# Fitting a nanobody to a phosphatase surface

The binder covers a surface made mostly of loops, with a few helical residues, where aromatic and aliphatic side chains lie alongside several aspartates. This surface belongs to a protein-arginine (tyrosine) phosphatase from Bacillota.

Target sequence: MNILFVCTGNTCRSPMAQALLEEVAKEKGLDIKVKSAGIFALDGQEASKNAIEVLKSEGIDLRDHRARIIYRDLLEEADLILTMGISHKRVLLSKFDFIQGKIYTLKEYAYGKEEDIDDPFGGDIQAYDKAKVEIKEALKEMVKQWK

Starting nanobody (VHH): QVQLVESGGGLVQPGGSLRLSCAASGFSFLTYRYYKMGWFRQAPGQGLEAVAAINGNDGRTYYADSVKGRFTISRDNSKNTLYLQMNSLRAEDTAVYYCAAALLRRGRIRTWSFYWGQGTLVTVSS

This is the structural model for those sequences.
Amino acid sequence: MNILFVCTGNTCRSPMAQALLEEVAKEKGLDIKVKSAGIFALDGQEASKNAIEVLKSEGIDLRDHRARIIYRDLLEEADLILTMGISHKRVLLSKFDFIQGKIYTLKEYAYGKEEDIDDPFGGDIQAYDKAKVEIKEALKEMVKQWK
Amino acid sequence: QVQLVESGGGLVQPGGSLRLSCAASGFSFLTYRYYKMGWFRQAPGQGLEAVAAINGNDGRTYYADSVKGRFTISRDNSKNTLYLQMNSLRAEDTAVYYCAAALLRRGRIRTWSFYWGQGTLVTVSS
């Protein structure tokens, strides 16, 4: 099962979501492959300093993350596309008809509520920690439903 | 009321050059805190492809591998205009080119709003 997380820059929310789900998949022995990308990503850009820092408390080293621009083949290979916000979902649907039926916001997929994960970009470490917690809780709910 | 209006497309021979312009209104490159701008293209029968982008806050740029060394993204903050200089054009550069912007909005939560121009056709042909 191929899962793709999407945000704007692929330096904050979606790299954290990817890394957190990869850790859960390892712990639970789930046969999933996780990637992330951004609609306006700068290819090869590292994750933000604050994203790297908050993931340390999870035992996760995010320094190896490299930002990836979204493109058609990524969307085609994904079985499930999870966006960090509603605007990402709408943009992708407006440009790629074929993803209808496999794209959701993370909160929509986890809780049935089409909502955003608050973007910590430009914020302090507490804003990133809040985003991390929101993502982690949504991923726990999502994986729970997979049993 | 963010609007993006592209101009500068047309027919050009292989090896030629074009400069695309994107006049932005409804926000200011000088004063808006967090935004990104870029150029995307869609060739006939193909999906949308990112070509080049620039971060508003620090001026960092991105180029697709297929255009590196040939295309240059730039902006003129005083004219609120984004540019794409396209040199050494090839037939595979034929596409509709879209100007796009992502603006970080602050409300109850922070969200990105995305805006697109109408597109300008670039045809590279002998």
């Amino acid at each position: 099962m191929n899962i793709l997380f999407v945000c704007t820059g692929n330096t904050c929310r979606s790299p954290m979501a990817q890394a957190l789900l990869e850790e859960v998949a390892k712990e639970k022995g789930l046969d999933i492959k996780v990637k992330s990308a951004g609609i306006f990503a700068l290819d090869g850009q590292e994750a933000s300093k604050n994203a790297i820092e908050v993931l340390k408390s999870e035992g996760i080293d995010l320094r190896d993350h490299r930002a990836r621009i979204i493109y058609r083949d990524l969307l085609e290979e994904a079985d499930l596309i999870l966006t960090m916000g509603i605007s990402h979902k709408r943009v992708l649907l407006s440009k790629f008809d074929f993803i209808q039926g496999k794209i959701y916001t993370l909160k929509e997929y986890a809780y049935g509520k089409e909502e955003d994960i608050d973007d910590p970009f430009g914020g302090d470490i507490q804003a990133y920690d809040k985003a991390k917690v929101e993502i982690k809780e949504a991923l726990k709910e999502m994986v729970k439903q997979w049993k | 009321q963010v609007q993006l209006v592209e101009s500068g497309g047309g027919l050009v021979q292989p090896g030629g050059s074009l400069r695309l312009s994107c006049a932005a209104s409804g926000f200011s490159f000088l004063t808006y805190r967090y935004y990104k701008m870029g150029w995307f293209r869609q060739a006939p029968g193909q999906g949308l492809e990112a070509v080049a982008a620039i971060n508003g806050n620090d001026g960092r740029t991105y180029y697709a591998d297929s255009v590196k060394g040939r295309f240059t993204i730039s902006r003129d903050n005083s004219k609120n205009t984004l540019y794409l200089q396209m040199n050494s054009l090839r037939a595979e550069d034929t596409a509709v080119y879209y100007c796009a912007a992502a603006l970080l909005r602050r409300g109850r939560i922070r969200t990105w709003s995305f805006y697109w121009g109408q597109g300008t056709l670039v045809t590279v042909s002998s």

Residues are numbered sequentially along each chain, without an antibody numbering scheme. Every structure and every change in binding described here is computed, not measured. Each design makes replacements in the working design, the best one so far.

## K36Y

Q: What happens when tyrosine replaces the binder's K36, in CDR1?

A: Predicted affinity rises, and K36Y enters the working design. Like the lysine, the tyrosine rests against target T8 and F40. Elsewhere, binder L48 gains contact with target F96, while binder A100 leaves target F40. An uncharged ring probably suits the neighbouring phenylalanine better than a flexible, charged chain does.

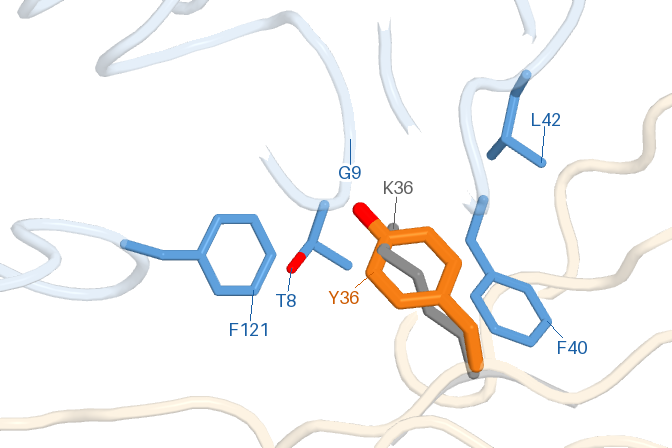
K36Y, with the old side chain in gray, the new one in orange, and target residues including T8, F40 and L42 in blue. Dashes in these pictures mark polar contacts in a single prediction; a bond that most other predictions lack is treated as absent in the text.

## Y34V, R60K and L104R

Q: How does the binder respond to Y34V in CDR1, R60K in CDR2 and L104R in CDR3?

A: It ranks far worse. Beforehand, binder Y34 lies against target F121 and G122, binder R60 meets target Q45, and binder L104 grazes target D119 and F121. The new design cannot be placed reliably, so its contacts are unknown and no single replacement can be blamed.

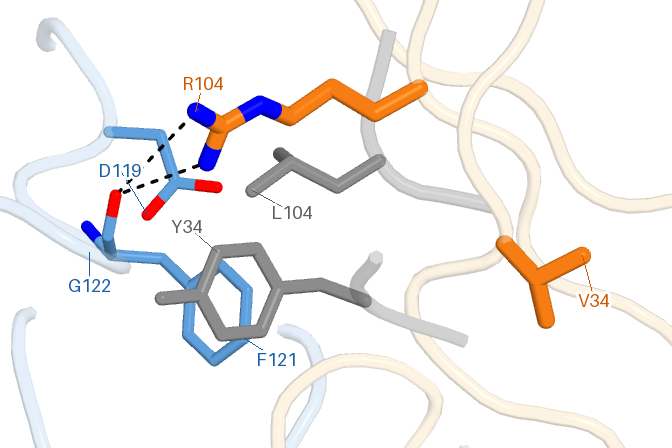
L104R and Y34V beside target D119, F121 and G122.

## R60D

Q: What does reversing a charge in CDR2 with R60D do?

A: The modelled interaction gets weaker. The arginine leans on target Q45, whereas the shorter aspartate only brushes Q45 and L42. Its negative charge may also be unwelcome near target D43.

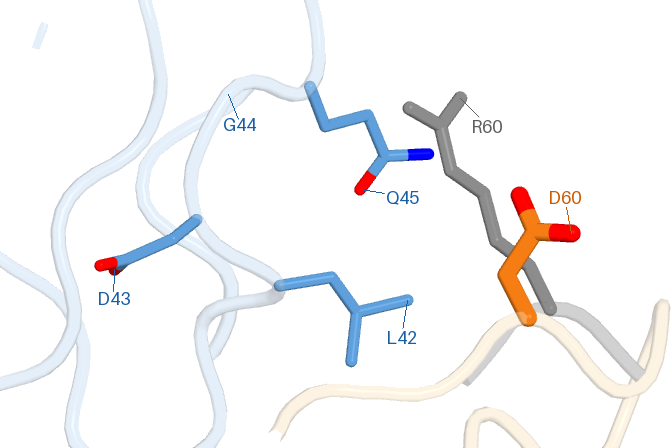
R60D with target L42, D43, G44 and Q45.

## R110V

Q: What follows from R110V, a short branched replacement in CDR3?

A: Predicted affinity falls. Valine keeps the backbone-to-backbone hydrogen bond with target D119 but loses the arginine's hydrogen bonds to target D118 and the F121 backbone. Binder T111 now hydrogen-bonds to target D116, apparently without making up for the lost anchoring on this loop.

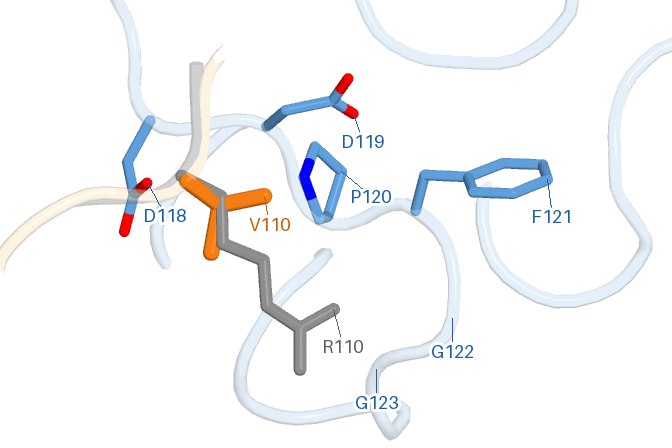
R110V alongside the target loop from D118 to G123.

## Y34R, G38L and F114Y

Q: How do Y34R and G38L in CDR1 fare together with F114Y in CDR3?

A: This design ranks much worse, and its position on the target is uncertain. In the working design, binder Y34 contacts target F121 and G122, binder G38 just reaches target F40, and binder F114 nestles among target I39, F40, S87, H88 and V91. The added charge, bulk or hydroxyl could each be responsible.

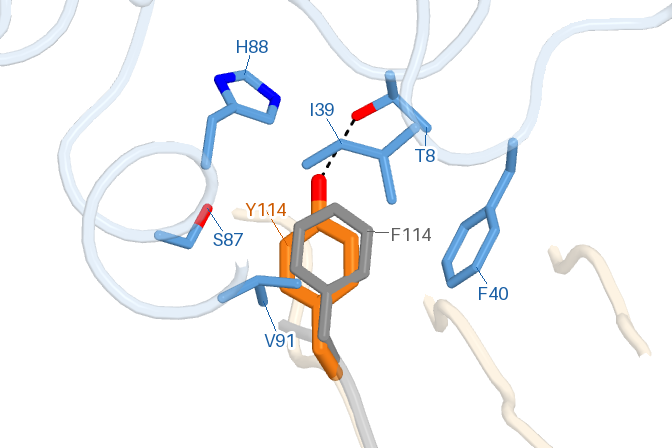
F114Y among target T8, I39, F40, S87, H88 and V91.

## R60K, Y62R and F114I

Q: What if R60K and Y62R in CDR2 accompany F114I in CDR3?

A: Predicted affinity falls sharply. Binder K60 loses target Q45 and finds no lasting partner. Binder R62 keeps target L42 and hydrogen-bonds to the D43 backbone, but gives up I69. Of the target pocket around binder F114, isoleucine retains only V91. Binder A100 regains target F40, yet the loss of aromatic packing plausibly matters more, though the replacements' effects cannot be separated.

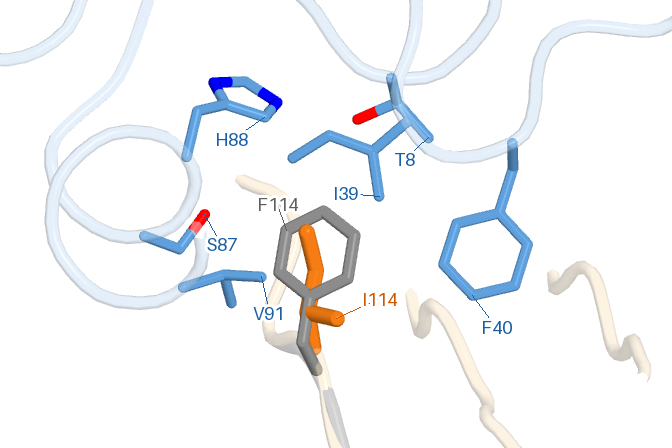
F114I with target residues including I39, F40, H88 and V91.

## Y62K

Q: What is the effect of Y62K alone, in CDR2?

A: The modelled interaction becomes much weaker. Tyrosine spans target L42, D43 and I69, while lysine holds only L42. Farther off, binder R110 loses its backbone hydrogen bond with target D119, and binder T111 loses its packing against target D116. The broad ring may therefore help seat the whole binder.

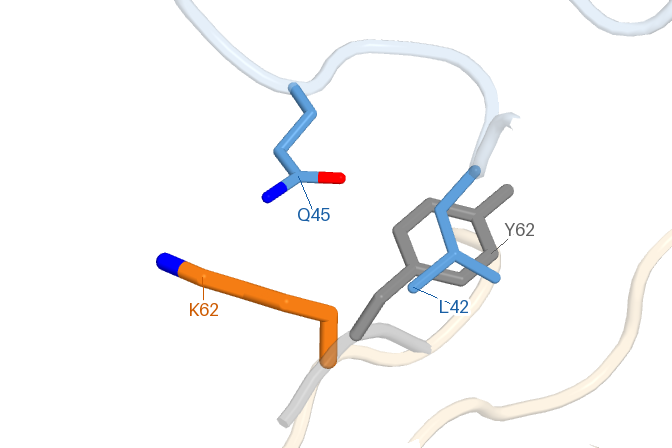
Y62K near target L42 and Q45, with the old binder laid onto the new pose.

## W112T

Q: How does W112T, trading a CDR3 tryptophan for threonine, turn out?

A: The design ranks worse. Threonine preserves hydrogen bonds to target T8 and S87, but loses the one to D119 and the ring's packing against T8 and F121. Binder I109 also slips from target D116 and D118, and binder R110 loses its backbone bond with D119. Tryptophan's bulk seems to brace this stretch of CDR3.

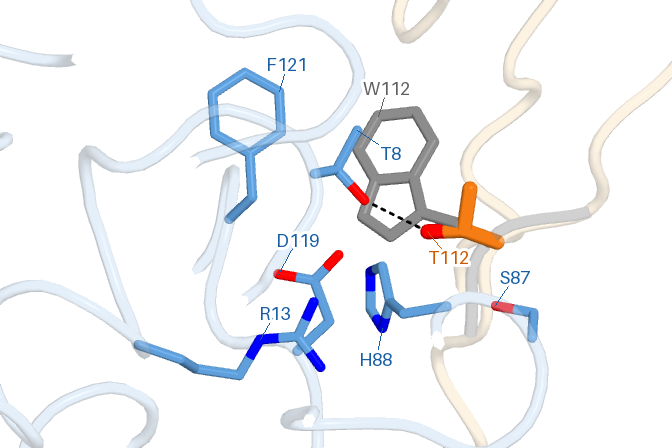
W112T amid target T8, R13, S87, H88, D119 and F121.

## A101F

Q: What comes of adding a ring to CDR3 with A101F?

A: Predicted affinity drops steeply. Alanine and phenylalanine both merely skim target F40, so the contacts do not explain the result. One possibility is that the ring disturbs the binder's own loop.

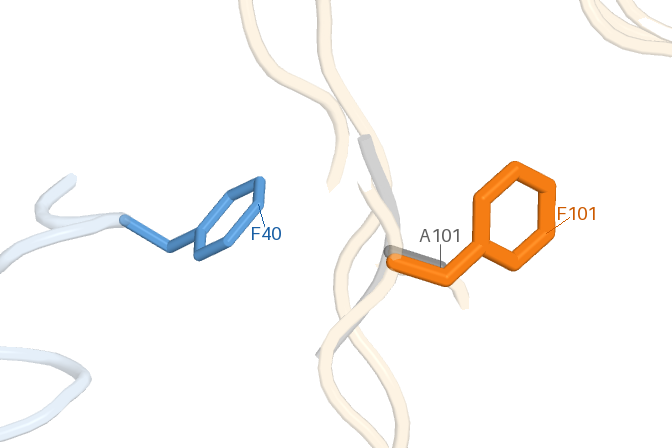
A101F next to target F40.

## Y34N, D58G and R60G

Q: Where does Y34N in CDR1, combined with D58G and R60G in CDR2, leave the binder?

A: It ranks better, and all three replacements join K36Y in the working design. Binder N34 only grazes target F121, where tyrosine covered F121 and G122. Binder position 58 has no lasting contact either way, and G60 trades target Q45 for a faint touch on L42.

The gains lie elsewhere: binder N55 settles against target L42, and binder T111 switches from packing to hydrogen bonding with target D116. The glycines may let CDR2 fit more closely, but no replacement can be credited individually.

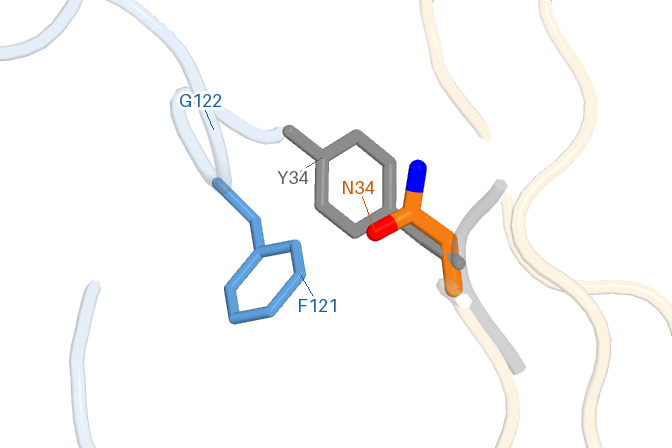
Y34N beside target F121 and G122.

## G56S

Q: What does G56S, giving a CDR2 glycine a small polar side chain, bring?

A: The modelled interaction gets stronger, so G56S is carried forward. Neither residue steadily touches the target, and hydrogen bonds from binder T111 to target D116 and from binder W112 to target T8 disappear. The contacts leave the gain unexplained, although serine might steady the loop.

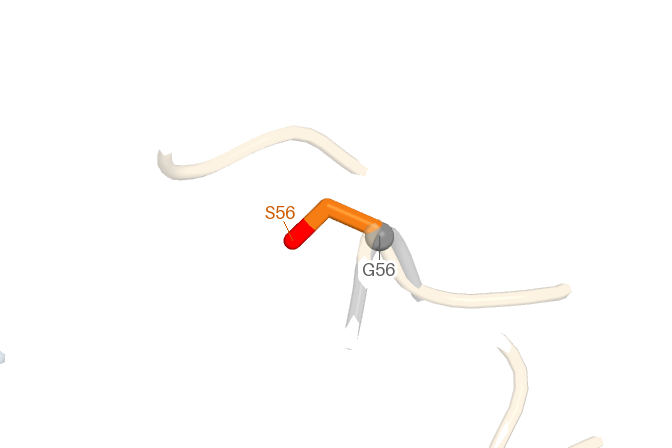
G56S, with no target residue close enough to be drawn.

## Y36K, T111S and F114M

Q: What happens when Y36K restores the CDR1 lysine, alongside T111S and F114M in CDR3?

A: The result ranks far worse, with no dependable model of the complex. Before the change, binder Y36 covers target T8, F40 and L42, binder T111 brushes target D116, and binder F114 fills its pocket between target F40 and V91. Removing both rings is a plausible cause, but each replacement's share is unknown.

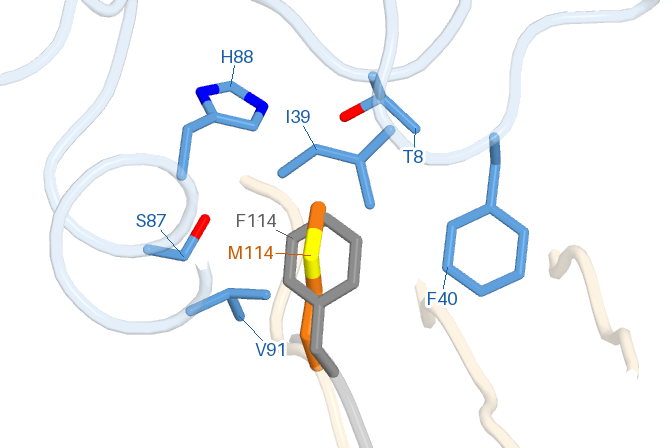
F114M surrounded by target T8, I39, F40, S87, H88 and V91.

## A102Q

Q: How does the longer, polar side chain of A102Q fare in CDR3?

A: Predicted affinity falls a long way. The alanine's methyl group sits directly against target F40. With glutamine, no trustworthy arrangement emerges, so crowding or a buried amide can only be suspected.

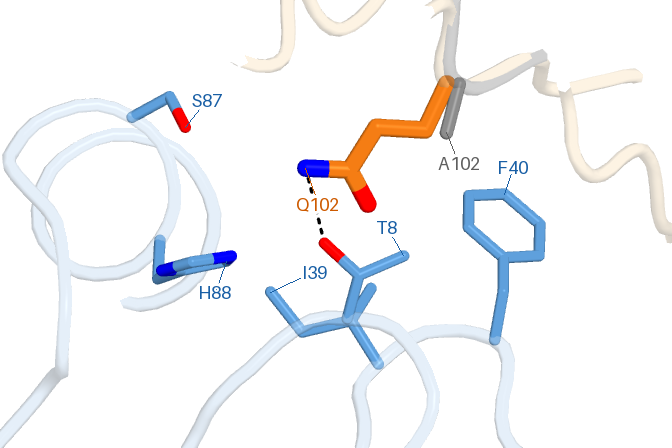
A102Q with target T8, I39, F40, S87 and H88.

## A102I

Q: What about a hydrophobic replacement at the same position, A102I?

A: This also ranks far worse. The binder's placement is again uncertain, leaving the fate of the contact with target F40 unknown. Since polar and nonpolar replacements both do poorly, size is the likelier problem.

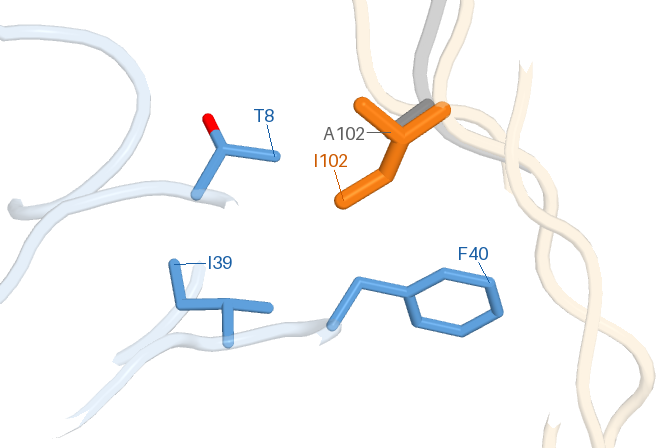
A102I near target T8, I39 and F40.

## Y36I

Q: What does exchanging aromatic for aliphatic with Y36I do in CDR1?

A: The modelled interaction weakens greatly, and tyrosine stays. Isoleucine holds target F40 but loses T8 and L42. Binder A100 returns to target F40 and binder W112 regains its hydrogen bond to target T8, without offsetting the loss. The position seems to need reach as well as hydrophobic surface.

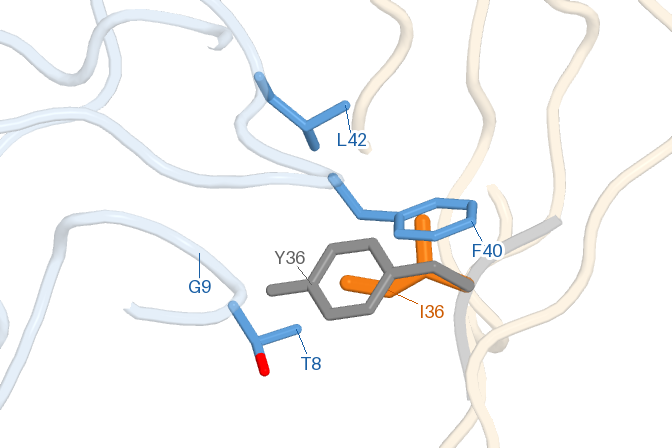
Y36I with target T8, G9, F40 and L42.

## K36Y, Y34N, D58G, R60G and G56S together

The best design overall carries these five replacements. It ranks far better than the starting nanobody, and its interface is predicted with confidence.

Final sequence: QVQLVESGGGLVQPGGSLRLSCAASGFSFLTYRNYYMGWFRQAPGQGLEAVAAINSNGGGTYYADSVKGRFTISRDNSKNTLYLQMNSLRAEDTAVYYCAAALLRRGRIRTWSFYWGQGTLVTVSS

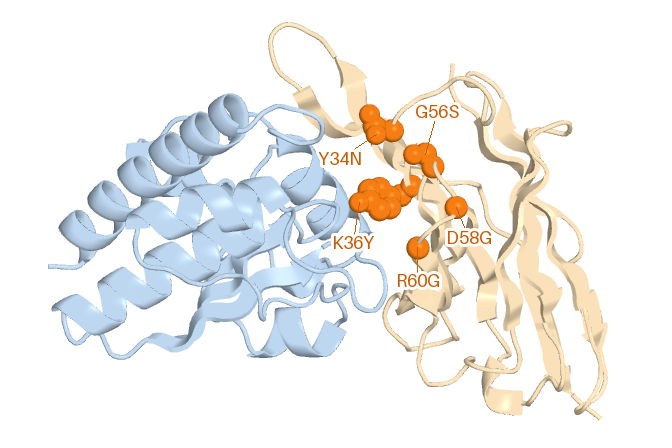
The whole final complex, with the target in pale blue, the binder in pale orange, and side chains that differ from the start as orange spheres.

## What this target wants from a binder

The predictions favor aromatic side chains around the target's F40 and L42. Tyrosine at binder position 36 outperforms lysine and isoleucine, and tyrosine at 62 bridges target L42 and I69. Binder F114 fills the adjoining pocket, although it is only ever replaced in combination. Along the target's aspartate-rich loop, the predictions favor binder R110 and W112, large residues that also donate hydrogen bonds.

In CDR2, serine is favored at 56, and glycines at 58 and 60 do well as a set with N34 in CDR1. The predicted liabilities are aspartate at binder position 60, loss of the rings at 36, 62 or 112, and bulky replacements for the alanines at 101 and 102.